The target was ribonuclease VapC from unclassified Candidatus Kentron.

Target sequence: MMLLDTHIWIRWLSGKSLPRTILSLVETTDPLAISAISCWELVLLSKRNRIKLPLPADEWIERGTMAVGIQCLPLDERILVLAASLSEHHRDPADRMIIATAIAYDAELISFDAIFSDYATSSGLKLIA

Starting nanobody, numbered sequentially along the chain: QVQLVESVGGLVQPGDSLRLSCAASGPTFRILLMAWFRQVPGKEREFVSHIRVLGPPKYADSVEGRFTISRDSAKRTVYLQMNTLAPEDTAAYYCAASTRDSDDANDPSTYDSWGQGTLVTVSS

Here is the predicted structure of the unmutated complex.
């Protein structure tokens, strides 16, 4: 299973540029997933005018998951406890929940953010950058 | 590795309607953009309509208001409802698909996969 971080998910579905290796993985890999926290991040980015959505956010999320065969992985108490217990390499709650989701599902995380590599050492995160 | 199969076209009279379908099959590829193009012999392929997973459909000016594109995501199928057909609509119609969305979706070079084409003839 591969897990997309929020920015990879949005850029791919919006037709924005991605590194060739990442683009190849998202086009051909199954199963592919996002964390439910990425839906929350999408709404915030839209409210803050960091992205423009051509559809209402709830419809965009449904089409960007179910219609393209991407699983939306839920946050449960196990993942929340793990996210809170991670080393303090990175303080953003949304990113910590994505990392904890990847670890809990034994998924490879696809992300541009090199700071996540610290969690590969400290917490066993499988990272593709 | 996406294979596209169009429905059979046909011979119709001016003012008639015809519905084309195009089904995608093959391994698990994510299709974000589907389109119809058409070609008259001796001319380049002409954009007709496209539909995005994550956006509204778009149409060429020559068909807007007469043609409607739609998608069944569960079946990975795109449809083209062609109403008020005229002799100028006579062409080979091609289904196209891309695994990526693009700002250049009217350009044939955007598309990764193509159907074999189906002939629609509107008598004059």
């Amino acid at each position: 299973m591969m897990l997309l971080d929020t920015h990879i998910w949005i850029r791919w579905l919006s037709g924005k540029s991605l590194p060739r290796t990442i683009l190849s993985l998202v086009e051909t890999t199954d199963p592919l997933a996002i964390s439910a926290i990425s839906c929350w991040e999408l709404v915030l980015l839209s409210k803050r005018n960091r992205i423009k959505l051509p559809l209402p956010a709830d419809e965009w999320i449904e089409r960007g998951t179910m219609a393209v065969g991407i699983q939306c992985l839920p946050l449960d108490e196990r993942i929340l406890v793990l996210a809170a217990s991670l080393s303090e390499h990175h303080r953003d709650p949304a990113d910590r929940m994505i990392i904890a989701t990847a670890i809990a599902y034994d998924a490879e995380l696809i992300s541009f953010d090199a700071i996540f590599s610290d969690y590969a050492t400290s917490s066993g995160l499988k990272l593709i950058a | 590795q996406v294979q596209l199969v169009e429905s059979v076209g046909g011979l119709v009279q001016p003012g008639d309607s015809l519905r084309l379908s195009c089904a995608a099959s093959g391994p698990t590829f994510r299709i974000l953009l589907m389109a119809w193009f058409r070609q008259v012999p001796g001319k380049e392929r002409e954009f007709v309509s496209h539909i995005r997973v994550l956006g509204p459909p778009k149409y060429a000016d020559s068909v807007e208001g007469r043609f409607t594109i739609s998608r069944d995501s569960a079946k990975r199928t795109v449809y083209l409802q062609m109403n008020t057909l005229a002799p100028e609509d006579t062409a080979a119609y091609y289904c196209a698909a891309s695994t990526r969305d693009s700002d250049d979706a009217n350009d044939p070079s955007t598309y990764d996969s193509w159907g074999q084409g189906t002939l629609v003839t509107v008598s004059s």

Every structure and every effect on binding described here was computed, not measured.

As a result of R30V/D101Y, a great deal of predicted affinity was lost. Binder R30, in CDR1, had lain against target W12, L32 and V68, hydrogen-bonded to the backbone of T29, V68 and G69, and formed a salt bridge with D30. Binder D101, in CDR3, had only grazed the target. The mutant could not be placed reliably. Valine cannot replace arginine's polar bonds, although the effects of the two changes were not separated.

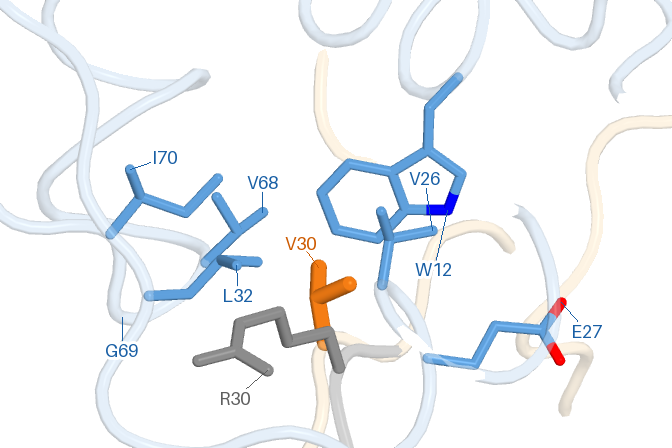
R30V overlaid on the earlier pose near target W12, L32 and V68, with the old side chain gray, the new one orange and target residues blue. Only one of the repeated predictions is pictured each time, with dashes for its possible hydrogen bonds; only those that persist from model to model count as bonds in the text.

Per the model, binding after R30I moved downward relative to the incumbent, still the starting design. No dependable pose emerged. Isoleucine is hydrophobic but short and uncharged, suggesting that nonpolar contact alone did not substitute for arginine's reach and hydrogen bonding.

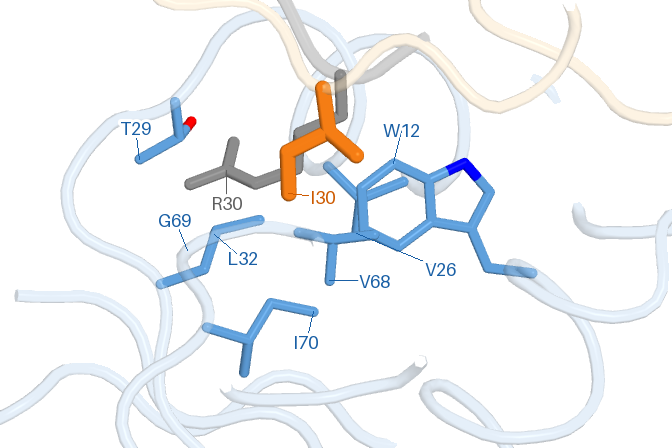
R30I with target W12, T29, V68 and G69.

The L32E/R52Y/G55A/T99N mutant looked like a far worse binder than the incumbent in the prediction, and its placement was uncertain. Binder L32 had rested on target W12 and L13, and binder T99 had hydrogen-bonded to target E27, while R52 and G55 in CDR2 were peripheral. Putting a carboxylate against hydrophobic side chains was plausibly costly, but any of the changes could have contributed.

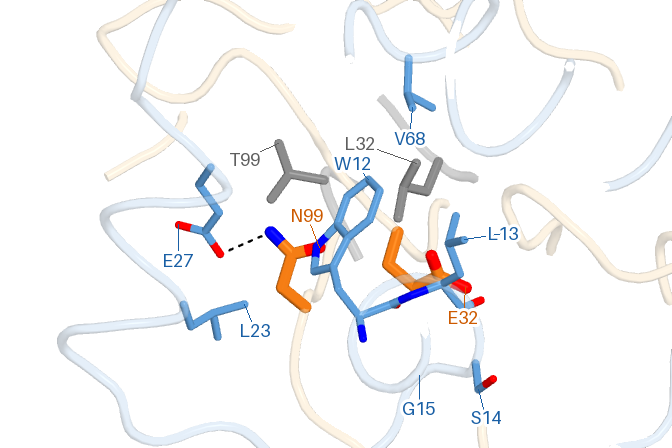
L32E and T99N with target W12, L13 and E27.

With L54A, predicted binding held steady, and the incumbent was kept. Binder L54, in CDR2, had touched target L13, W60 and R63. Alanine kept L13 and W60, while the salt bridge from binder R30 to target D30 disappeared. The full leucine side chain seemed dispensable in this background.

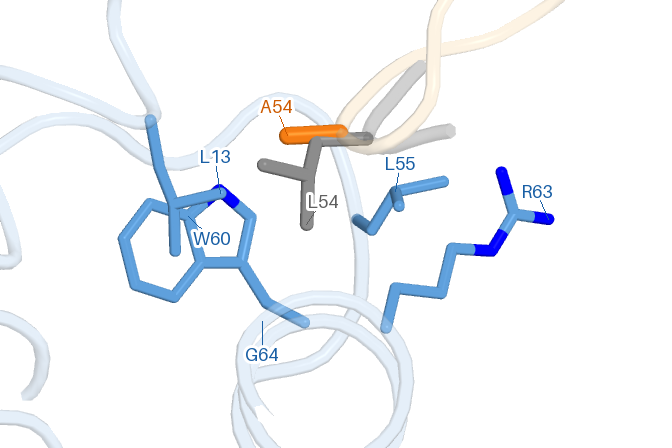
L54A with target L13, W60 and R63.

F29T/L32I/G55D/P56I was predicted to make the nanobody a looser binder than the incumbent. Binder F29 had contacted target T28 and binder L32 had covered target W12 and L13, whereas binder G55 and P56 only brushed the surface around target P54. Without a trustworthy pose, the loss could not be assigned to either the CDR1 or the CDR2 changes.

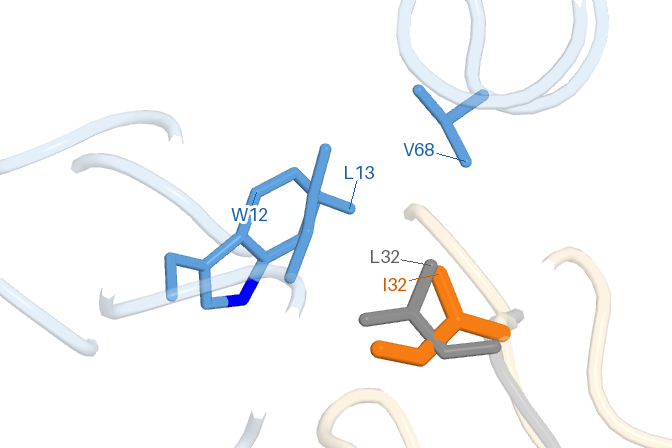
L32I with target W12, L13 and V68.

L54R did essentially nothing to computed binding and was not retained. The nanobody, however, adopted a different pose. Whereas leucine had met target L13, W60 and R63, arginine hydrogen-bonded to the target backbone at V26, T29 and V68 and lay against E27, L32, V68 and I70. This was largely the site that binder R30 had occupied, hinting that it suits arginine.

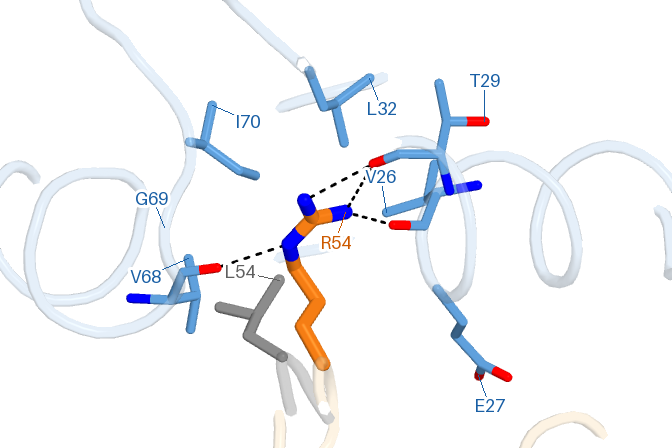
L54R near target V26, T29, V68 and I70, with the old binder overlaid on the new pose.

Predicted affinity was lost as a result of L32F/V53Q. Binder V53, in CDR2, had contacted target R63 and V68 and bonded to R63 through its backbone, while binder L32 sat on target W12 and L13. The mutant had no well-defined pose. Extra bulk at position 32 or a polar amide at 53 may have disturbed this mostly nonpolar fit.

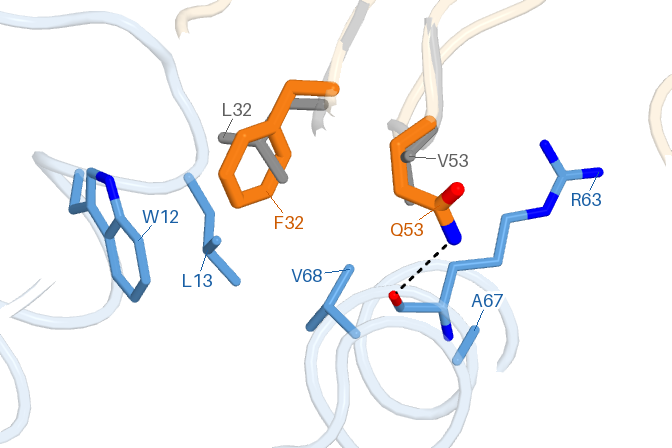
V53Q and L32F with target W12, L13, R63 and V68.

After L54F/D101I, modelled binding fell below that of the incumbent. Phenylalanine kept leucine's partners and added target G64, isoleucine settled on target L13 and G15, and binder T28 gained a hydrogen bond to target D30. In CDR3, however, T99 let go of target E27 and R100 left target L23. Those losses may have outweighed the added contacts.

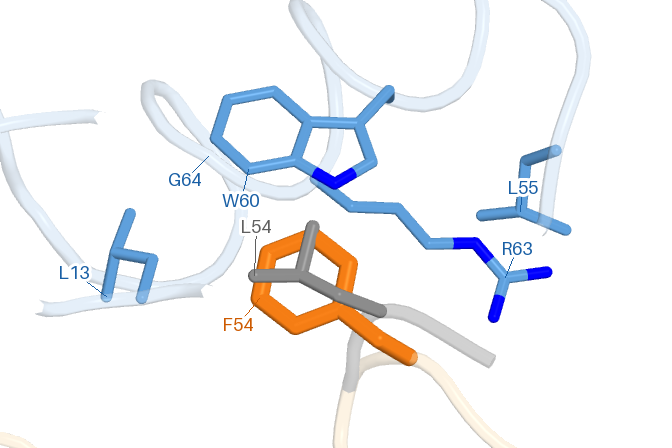
L54F with target L13, W60, R63 and G64.

In the model, the F29R/R30K/L32M/R52N mutant looked like a much worse binder than the incumbent. It could not be positioned with confidence. The changes replaced much of the CDR1 surface that had engaged target W12, L13, T28 and D30. Lysine preserves the charge of binder R30 but not its broad hydrogen-bonding group, a possible cause that was not tested alone.

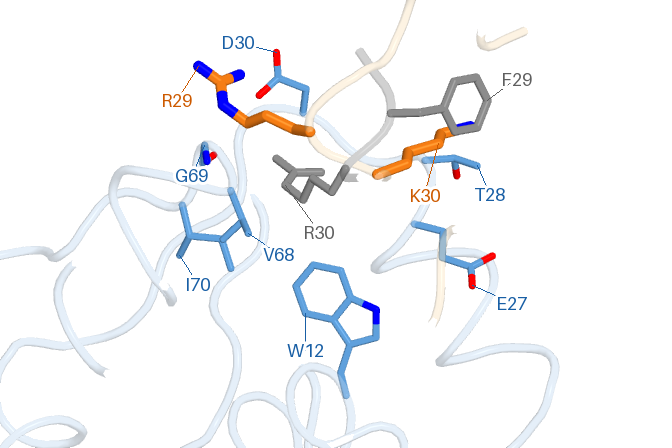
R30K and F29R overlaid on the earlier pose near target W12, T28, D30 and V68.

With T99S, predicted binding improved, and this mutant became the incumbent. Serine kept threonine's contact and hydrogen bond with target E27 and added a hydrogen bond from its own backbone to target W12. Binder F29 and R30 gained contact with target E27, and R30 also reached target I70 while giving up its salt bridge to D30. Removing a methyl group may have let CDR3 and CDR1 settle differently.

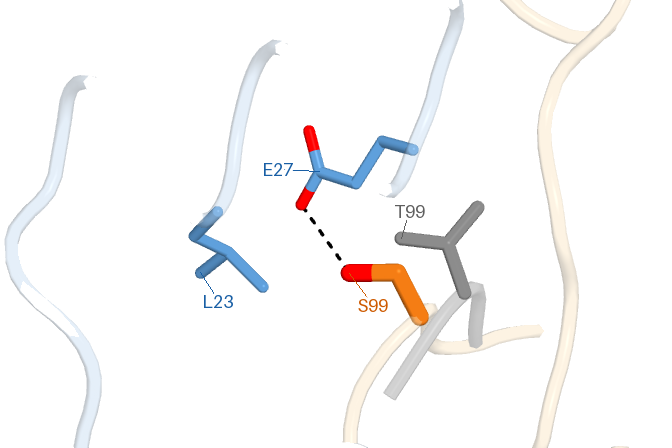
T99S with target L23 and E27.

L54A, now made on the S99 background, gave a predicted looser binder than the incumbent. Alanine retained target W60 but lost both L13 and R63. The same change had earlier kept target L13 and been neutral, so its cost apparently depended on how the other loops sat.

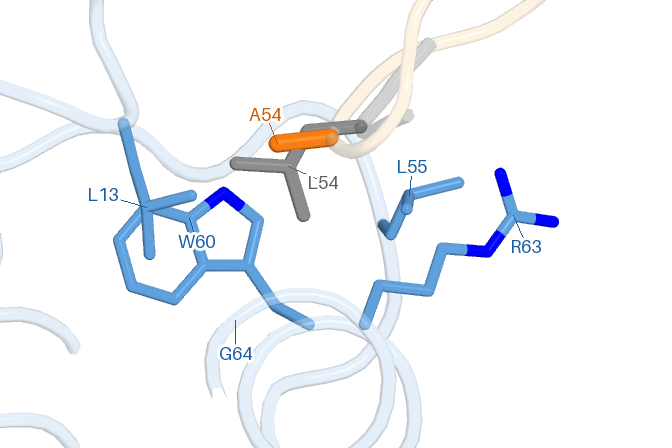
L54A with target L13, L55, W60 and R63.

The computed effect of L32F/V53Y/G55W/S99T was to reduce binding. Binder F32 shifted off target W12 to lie on L13, S14 and G15. Binder Y53 traded target R63 for W12, and binder W55 reached target S14 and P54. The backbone bond from position 99 to target W12 vanished, as did the packing of binder R30 against target V68. The aromatic rings found partners, but possibly by displacing better interactions.

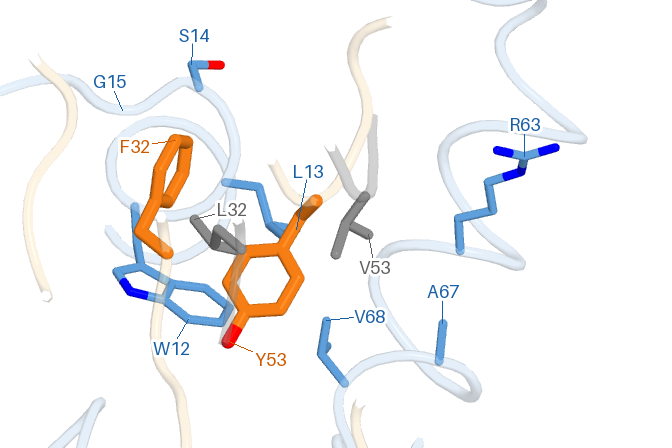
L32F and V53Y with target W12, L13, S14 and V68.

As a result of L54Y, much of the predicted affinity was lost. No reliable pose remained to compare with leucine's fit against target L13, W60 and R63. A rigid ring tipped with a hydroxyl may be hard to accommodate there. That reading agreed with the setback of the phenylalanine-containing mutant and with arginine's move to another site.

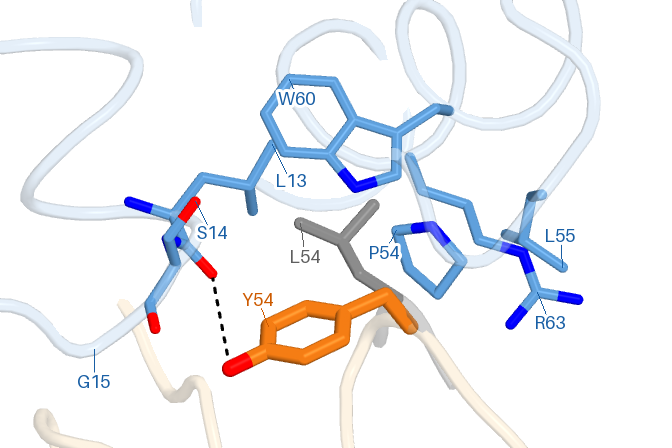
L54Y with target L13, P54, W60 and R63.

Per the model, binding after T28F/S99T moved downward relative to the incumbent. Phenylalanine at binder position 28, in CDR1, met the same target residues as threonine had, T28 and D30. Binder T99 kept its hydrogen bond to target E27 but lacked the backbone bond to W12. Binder R30 recovered its salt bridge with target D30 yet came away from E27 and V68, binder F29 moved from target E27 to T28, and binder R100 bonded to the backbone of target G15. Reversing the earlier serine change may have accounted for the decline, though the ring's part was not isolated.

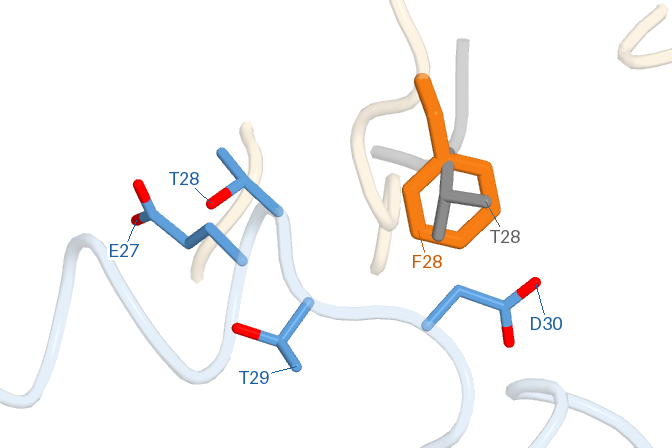
T28F with target E27, T28, T29 and D30.

The R52K/L54A/S99T/D101L mutant looked like a better binder than the incumbent in the prediction, and all four changes passed into the new incumbent. Binder L101 lay against target L13, S14 and G15, a stretch that aspartate had hardly reached. Binder A54 touched only target W60, K52 skimmed target R63, and T99 had no persistent partner. In CDR2, the G55 backbone gained a bond to target R63 and P56 closed onto target P54. Binder R30 regained its salt bridge with target D30 but lost bonds to the backbone of V26 and E27, and binder T28 left D30. Leucine at 101 may have covered target L13 as alanine at 54 vacated it, although no single change could be credited.

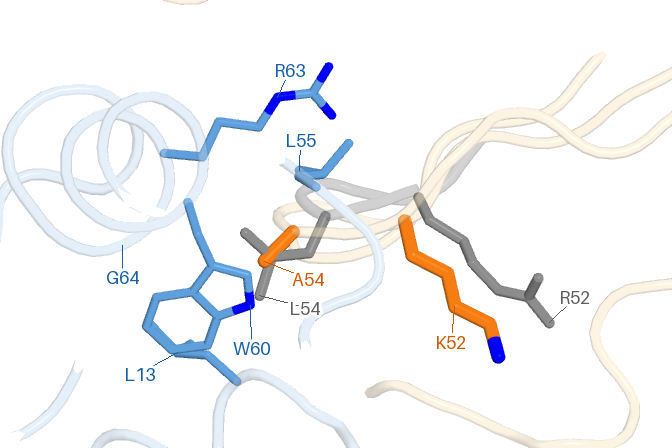
L54A and R52K with target L13, W60 and R63.

With M34S/P56L, predicted binding improved, and both changes were kept. Binder position 34, in CDR1, made no lasting contact as either methionine or serine. At position 56, proline had rested on target P54, whereas leucine lay against target L55. That hydrophobic pairing may have helped, but an indirect effect of S34 could not be excluded.

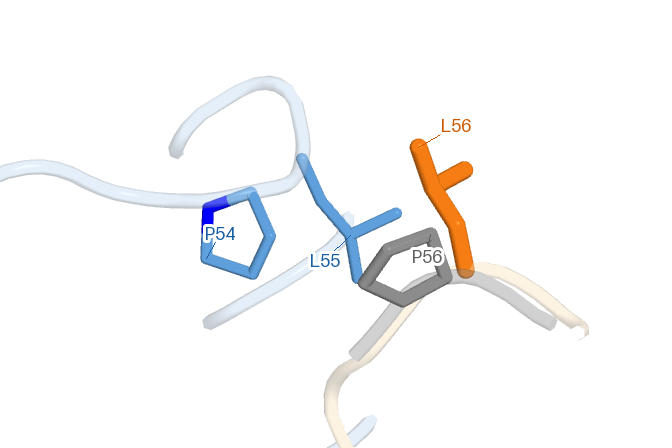
P56L with target P54 and L55.

This last mutant was the best design overall, differing from the start by M34S/R52K/L54A/P56L/D101L. It was predicted to bind far better than the starting nanobody, and its interface was modelled with moderate confidence.

Final nanobody: QVQLVESVGGLVQPGDSLRLSCAASGPTFRILLSAWFRQVPGKEREFVSHIKVAGLPKYADSVEGRFTISRDSAKRTVYLQMNTLAPEDTAAYYCAASTRLSDDANDPSTYDSWGQGTLVTVSS

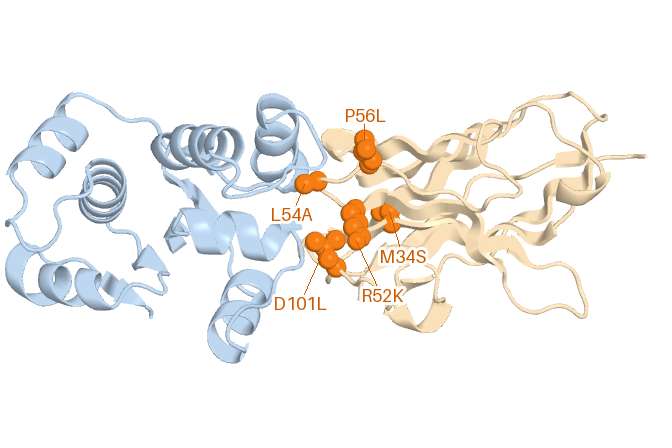
The final complex, with the target pale blue, the binder pale orange and the side chains that differ from the start as orange spheres.

The predictions favored arginine at binder position 30, where it bonded to the target backbone at T29, V68 and G69, paired with D30 and lay against L32, V68 and I70. Around it they favored aliphatic side chains: binder L32 on target W12 and L13, binder V53 on target V68, binder L56 on target L55, and binder L101 along target L13 to G15. Alanine at 54 sufficed against target W60 in the final background. Further polar contacts came from the binder G55 backbone to target R63 and from a salt bridge between binder R100 and target E27. The predictions argued against replacing binder R30 and against tyrosine at 54. Less certainly, since these changes came only in combinations, they also disfavored a charge or ring at 32 and a polar or bulky side chain at 53.